# Variants of a minibinder against a cysteine-rich CPCC domain-containing protein

The target is a cysteine-rich CPCC domain-containing protein from Bacillota.

Target sequence: MENICPVCNYNKLFEPPYDSDGYGSDEICPCCGFQFGCDDYPDKMESQRRWREEWIKKGCIWFSKGRPAPYQWNAKEQLNKKND

Starting binder sequence: GIGNKPKKGKSIVINIDLLNKGKEGSMTKVFDAEEMSADEMLEEIEEFLKEQGKKLSPEAKIRLRLFLEDLLEEAKNSKKLVRQVIFLDYEDLN

All structures here are computer models, and the effects on binding are predicted from them rather than measured.

## 1. E24K

E24K, in the binder's second strand, is expected to enhance affinity over the starting design. The glutamate has no consistent partner, whereas the lysine lies against target F14, plausibly using its methylene groups to cover the ring. The binder also shifts: its T28 gains a hydrogen bond to the backbone of target D26, while its V13, N20 and K23 lose contacts with target I28, R67 and E15, respectively. The benefit may therefore extend beyond the lysine itself. This variant becomes the reference, the design on which further mutations are made and judged.

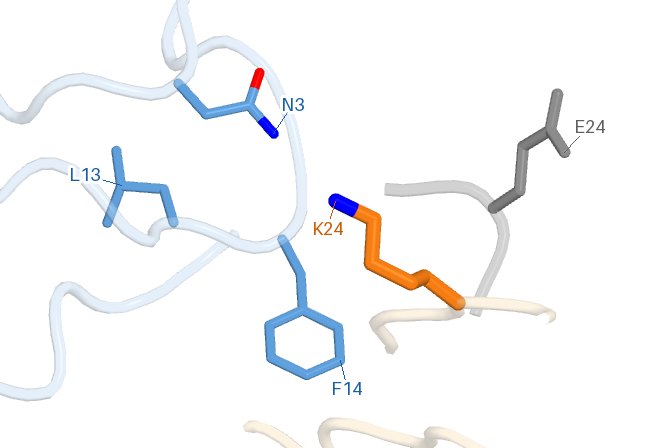
E24K near target N3, L13 and F14, with the old binder laid onto the new pose; the old side chain is gray, the new one orange and the target residues blue. Throughout, dashed lines are the polar contacts of just the one model drawn; the description keeps to bonds found in a majority of the models.

## 2. Q84I

In the third strand, Q84I is predicted to reduce affinity sharply. The binder's glutamine rests along a target loop, hydrogen bonding to S64 and to the backbone of F63 and K65. With isoleucine, the model finds no reliable placement for the binder. A branched hydrocarbon cannot replace those bonds and may also fit poorly against the polar backbone. The reference keeps Q84.

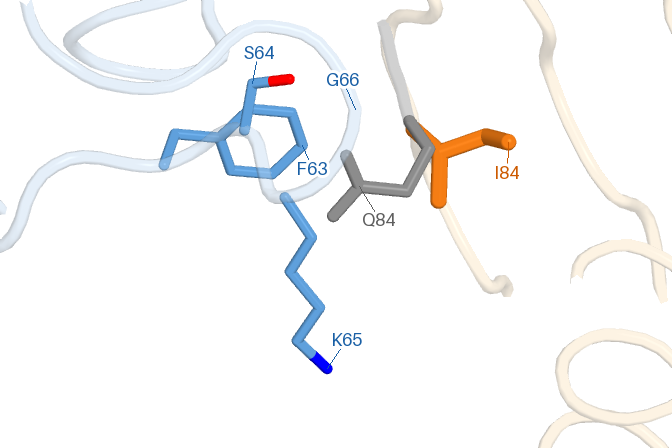
Q84I laid onto the earlier design's pose, beside target F63, S64, K65 and G66.

## 3. G25A

Adding a methyl group with G25A is expected to enhance affinity. Both residues only graze target F14, so direct contact explains little, although binder R83 now also meets target F63. Alanine restricts the backbone more than glycine and may steady the second strand. A25 joins K24 in the reference.

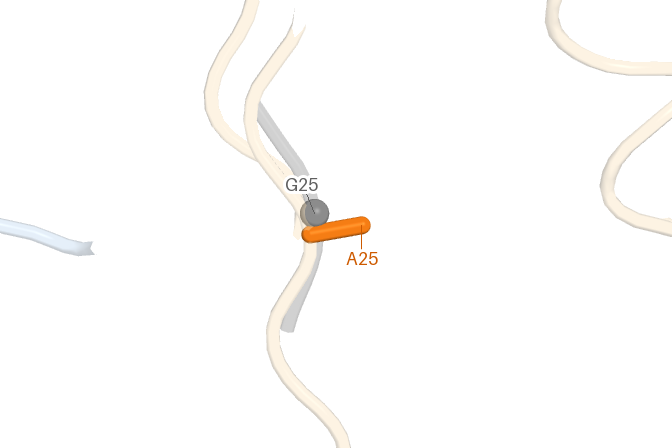
G25A, with no target residue close enough to be drawn.

## 4. V85Q

A large loss of affinity is predicted for V85Q. This third-strand valine nestles among target I28, P30, S64 and R67, while its backbone hydrogen bonds to S64, G66 and R67. The glutamine variant has no dependable binding mode. Its longer, polar side chain probably fits badly beside I28 and P30, which could also pull the backbone bonds apart. Valine stays.

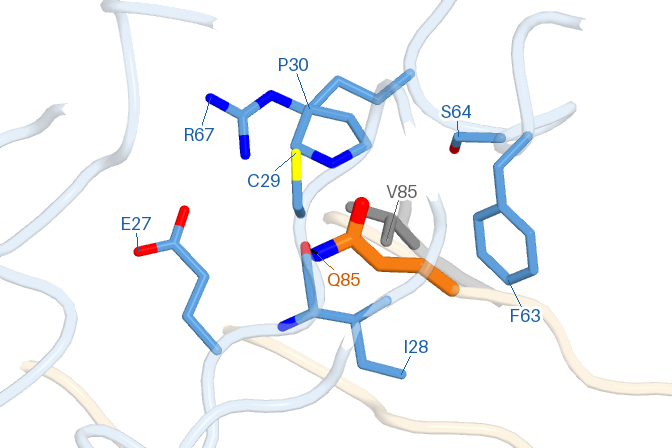
V85Q among target residues including I28, P30, S64 and R67.

## 5. N15Q

N15Q lengthens a first-strand side chain by one methylene and is expected to reduce affinity. Either amide touches target E27 and I28 and hydrogen bonds to the I28 backbone. The losses appear nearby, where binder L19 leaves target F14 and binder S26 leaves target E15. Accommodating the extra length may displace these neighbours, outweighing the relief of a close approach between the acids of binder D17 and target E27. The reference is unchanged.

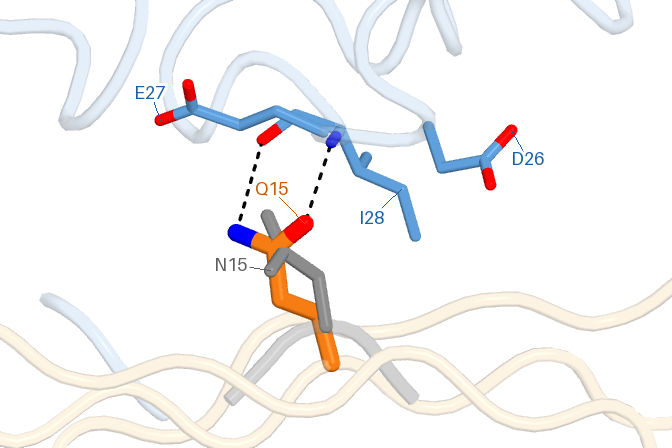
N15Q beside target D26, E27 and I28.

## 6. Q84G

Removing a third-strand side chain with Q84G lowers the predicted affinity. The hydrogen bonds to target S64 and the K65 backbone disappear, leaving only faint contact with I28 and F63. Binder F67 also loses target K65, although binder R83 picks up target W51. The penalty is milder than with isoleucine, which suggests that an ill-fitting side chain adds to the cost of the missing bonds. Q84 is retained.

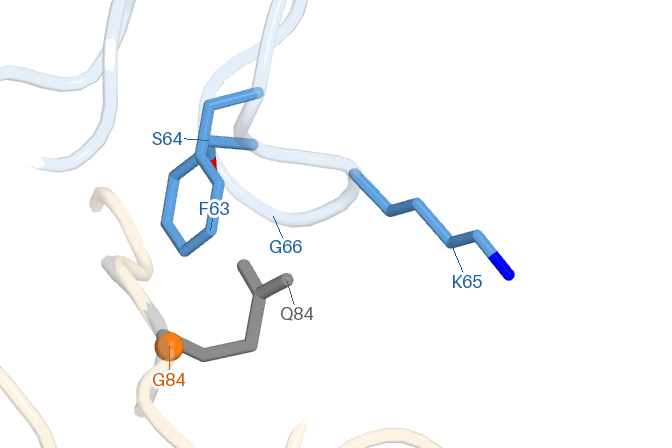
Q84G alongside target F63, S64, K65 and G66.

## 7. I86T

I86T, also in the third strand, is expected to reduce affinity greatly. The isoleucine only brushes target G66, yet the threonine variant cannot be placed with confidence. So slight a contact does not explain the result. Perhaps the larger hydrophobic side chain supports the binder's own fold and holds this strand in position. The mutation is dropped.

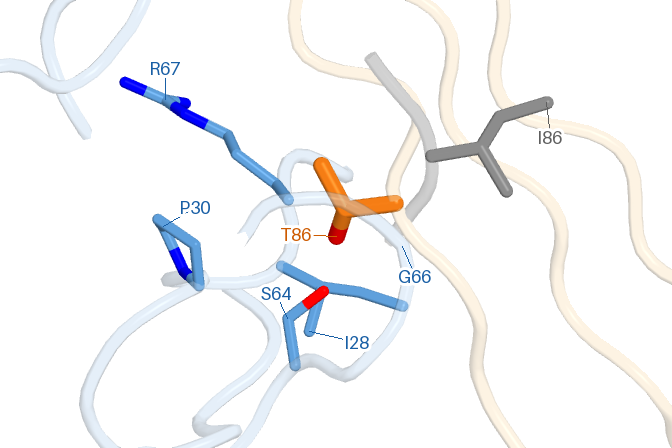
I86T laid onto the earlier design's pose, with target I28, P30, S64, G66 and R67.

## 8. G3K/K24E

Together, G3K/K24E bring a steep fall in predicted affinity. Binder G3, in the N-terminal loop, has no lasting target contact, while K24 lies against target F14; the double mutant has no well-defined pose. Undoing the favourable E24K is a plausible contributor. However, the starting design docks with glutamate there, so the new lysine at position 3 cannot be cleared. Neither mutation is kept.

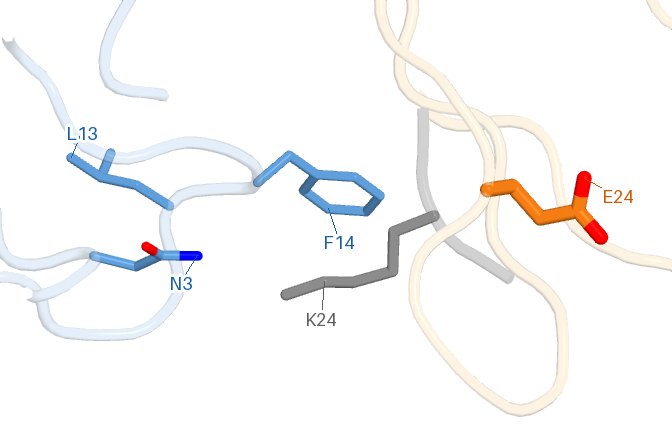
K24E near target N3, L13 and F14, with the variant laid onto the earlier design's pose.

## 9. F67H/I86V

F67H/I86V alters the second helix and third strand, and is expected to reduce affinity severely. In the reference, binder F67 covers target K65 and G66, and I86 skims G66. The variant yields no trustworthy complex. Both mutations remove hydrophobic bulk near the same target loop, which may weaken the interface or the fold behind it, but their effects cannot be separated. The reference stands.

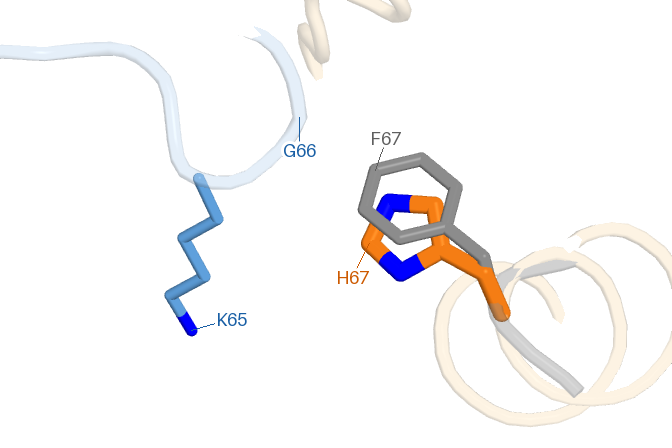
F67H beside target K65 and G66, with the variant laid onto the earlier design's pose.

## 10. F67V

On its own, F67V is predicted to reduce affinity. The phenylalanine ring extends from the second helix to target K65 and G66, whereas valine makes no persistent contact; binder L19 also loses target F14. Valine is still hydrophobic, so the position seems to need the reach or flat face of the ring as well. F67 remains.

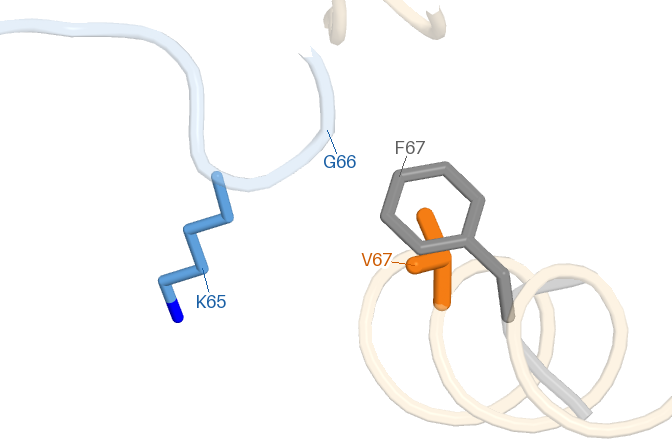
F67V with target K65 and G66.

## 11. T28Y/Q84I

Much weaker binding is expected from T28Y/Q84I. The pair removes the second-strand threonine that hydrogen bonds to the backbone of target D26, along with the glutamine that bonds to target S64 and K65. No convincing pose remains. Since Q84I alone had a similar effect on an earlier reference, this variant says little about tyrosine at position 28. Both mutations are set aside.

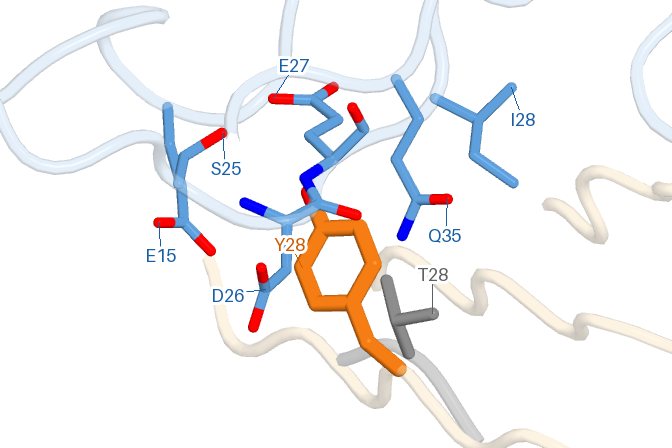
T28Y near target residues including D26, E27 and I28, with the variant laid onto the earlier design's pose.

## 12. D17T

D17T, in the first strand, is expected to reduce affinity substantially. The aspartate touches target F14 and forms a salt bridge with target R67, though it also sits near the negative charge of target E27. With threonine, the binder's placement becomes uncertain. A neutral residue removes both the attraction and the repulsion, so the salt bridge appears to be worth more than the nearby acid costs. The reference keeps D17.

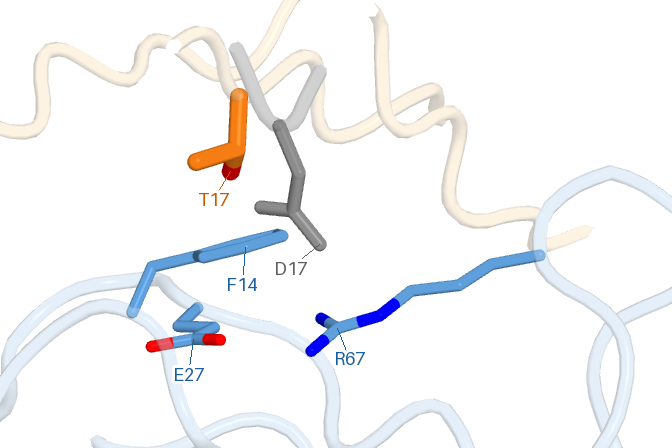
D17T with target F14, E27 and R67.

## 13. G3N

Predicted affinity is essentially unchanged by G3N. Neither glycine nor asparagine engages the target consistently from this binder loop. The position evidently does not require glycine, although that does not establish how the earlier lysine would behave alone. With no clear gain, G3 stays.

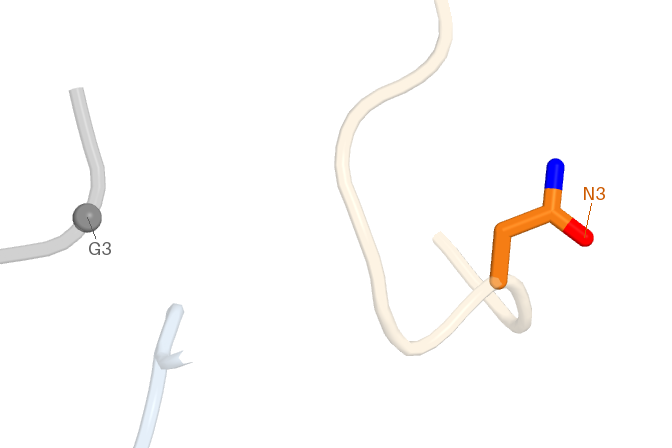
G3N, with the old binder laid onto the new pose and no target residue near enough to draw.

## 14. F87L

F87L, in the third strand, is expected to enhance affinity. Leucine preserves the phenylalanine's contacts with target F14 and R67, as well as the main-chain hydrogen bond to target G66. The difference appears at binder Q84, which gains a hydrogen bond to the backbone of target F63. An aromatic ring seems unnecessary here, and the smaller side chain may let the strand settle against the target loop. L87 is carried forward with K24 and A25.

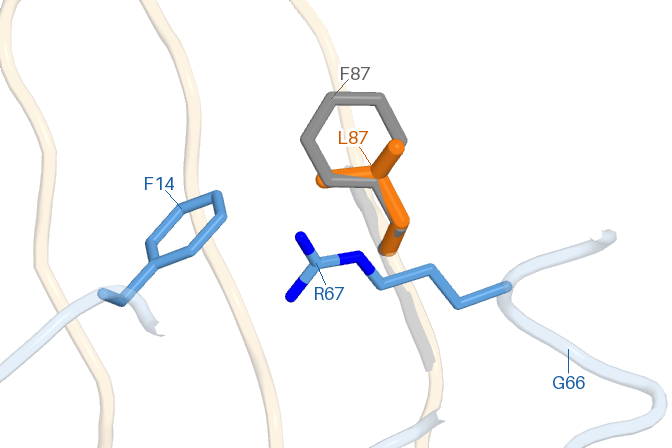
F87L beside target F14, G66 and R67.

## 15. N15Q

Repeated on the updated reference, N15Q again lowers the expected affinity. Glutamine keeps the contacts with target E27 and I28, including the bond to the I28 backbone. As before, binder L19 and S26 separate from target F14 and E15, and this time binder V85 loses target P30. The recurring pattern supports the idea that the longer amide holds its bond at the expense of surrounding contacts. It is not adopted.

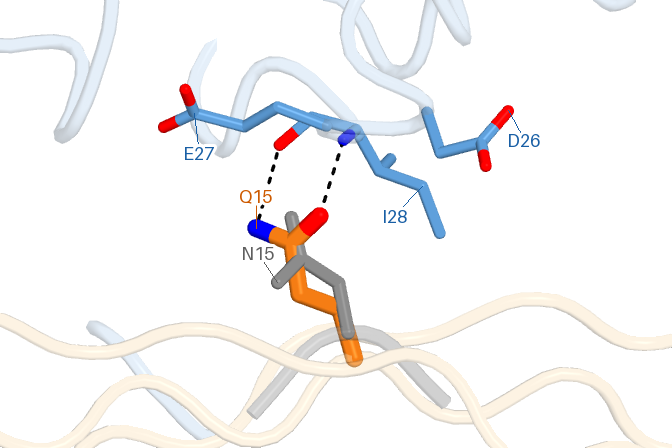
N15Q with target D26, E27 and I28.

## 16. Q84G/V85N

The adjacent mutations Q84G/V85N are predicted to reduce affinity. Glycine gives up the hydrogen bonds to target F63, S64 and K65. Asparagine stays against target I28, P30 and R67 and bonds to S64 and the I28 backbone, but the main-chain pairing with G66 and R67 is lost. The binder shifts, and its L19 and S26 lose target F14 and E15.

Asparagine is closer to valine in size than glutamine is, which may be why this variant still docks. Q84G was already unfavourable alone, so the share due to V85N is unknown. Neither enters the reference.

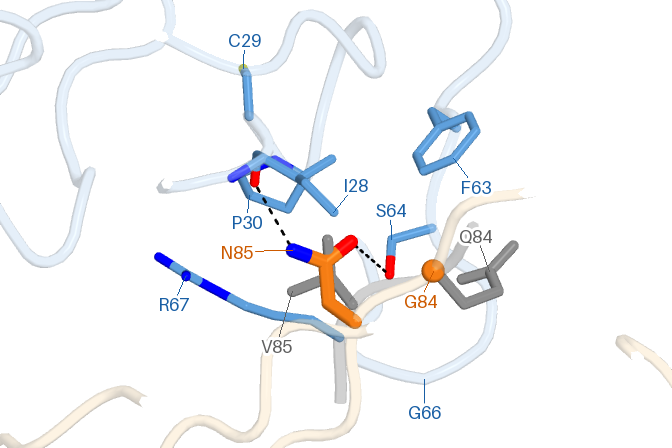
Q84G/V85N among target residues including I28, P30, F63, S64, G66 and R67.

## 17. R83L

R83L is expected to reduce affinity by a wide margin. From the third strand, the arginine lies across target I28 and F63, hydrogen bonds to the G33 backbone and makes a salt bridge with D39. The leucine variant settles into no credible pose. Leucine could supply some hydrophobic contact, so the missing reach and charged tip are the likely problem. R83 is kept.

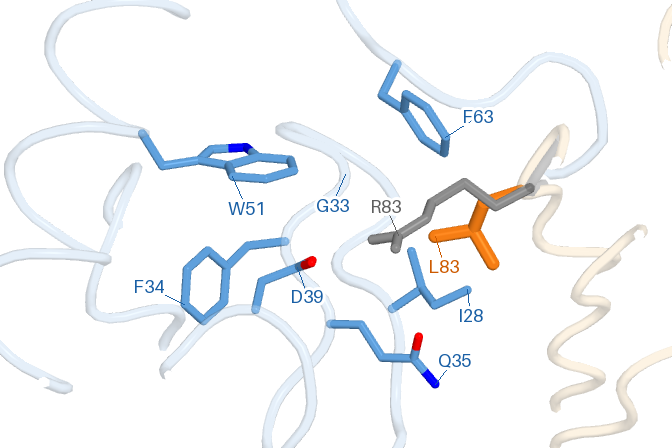
R83L laid onto the earlier design's pose, near target residues including I28, G33, D39 and F63.

## 18. L18K

In the first strand, L18K causes a large drop in predicted affinity. Leucine and lysine both make only marginal contact with target F14, so the interface offers no clear explanation. One possibility is that the charge disturbs hydrophobic packing within the binder. The reference retains L18.

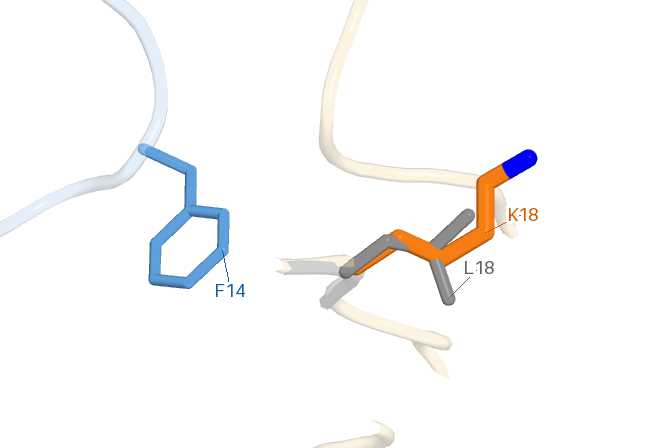
L18K near target F14.

## 19. N15G/S26I

N15G/S26I changes the first and second strands and is expected to enhance affinity. Where serine touches only target E15, isoleucine spans F14, E15 and E27. Glycine surrenders the asparagine's contact with target E27 and its bond to the I28 backbone. Binder V85 also loses its packing against target P30 and S64 and its main-chain bond to R67.

The broader nonpolar contact of I26 may outweigh these losses, and glycine may make room for it near target E27. Neither mutation is tested alone, so the credit belongs to the pair, and both are kept.

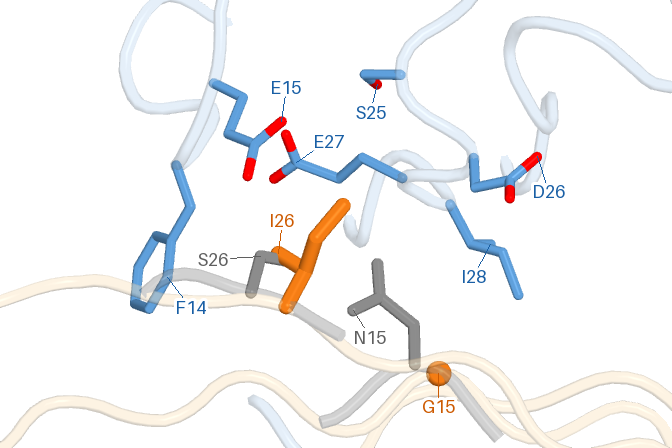
N15G/S26I with target residues including F14, E15, E27 and I28.

## The final design and what the target favours

The best design is the variant from the last step, carrying N15G/E24K/G25A/S26I/F87L relative to the start. Its interface is modelled with confidence, and its predicted affinity is far higher than that of the starting binder.

Final binder sequence: GIGNKPKKGKSIVIGIDLLNKGKKAIMTKVFDAEEMSADEMLEEIEEFLKEQGKKLSPEAKIRLRLFLEDLLEEAKNSKKLVRQVILLDYEDLN

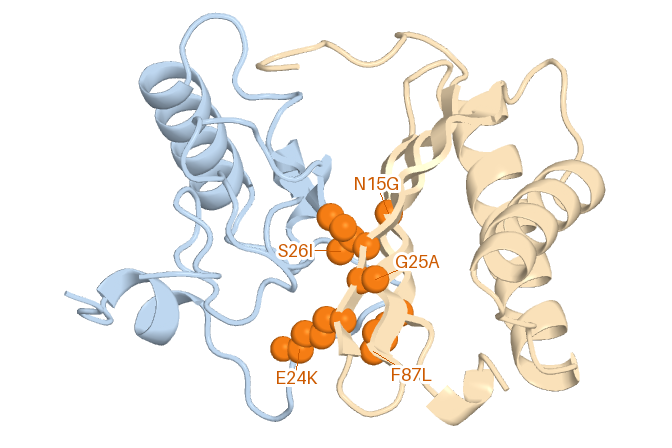
The whole final complex, with the target in pale blue, the binder in pale orange and the side chains that differ from the start as orange spheres.

The predictions favour a binder strand running along the target's F63–R67 loop, secured by main-chain hydrogen bonds from binder positions 85 and 87. On that strand, they prefer arginine at 83 to reach target D39, glutamine at 84 to bond to the loop's backbone, a compact valine at 85 against target I28, and leucine over phenylalanine at 87. From the binder's helix, a large ring at 67 covers target K65 and G66.

Around target F14, the preferred binder offers nonpolar surface from L19, I26, L87 and the stem of K24, with I26 supported only in combination with G15. Alanine is favoured over glycine at 25, and aspartate at 17 supplies the charge that pairs with target R67.

The models argue against removing the charges at binder positions 17 and 83, stripping the amide from 84, shrinking 67 to valine, or putting glutamine at 15 or 85. They also disfavour the polar replacements tried at binder L18 and I86, where hydrophobic side chains seem to matter despite making little contact with the target.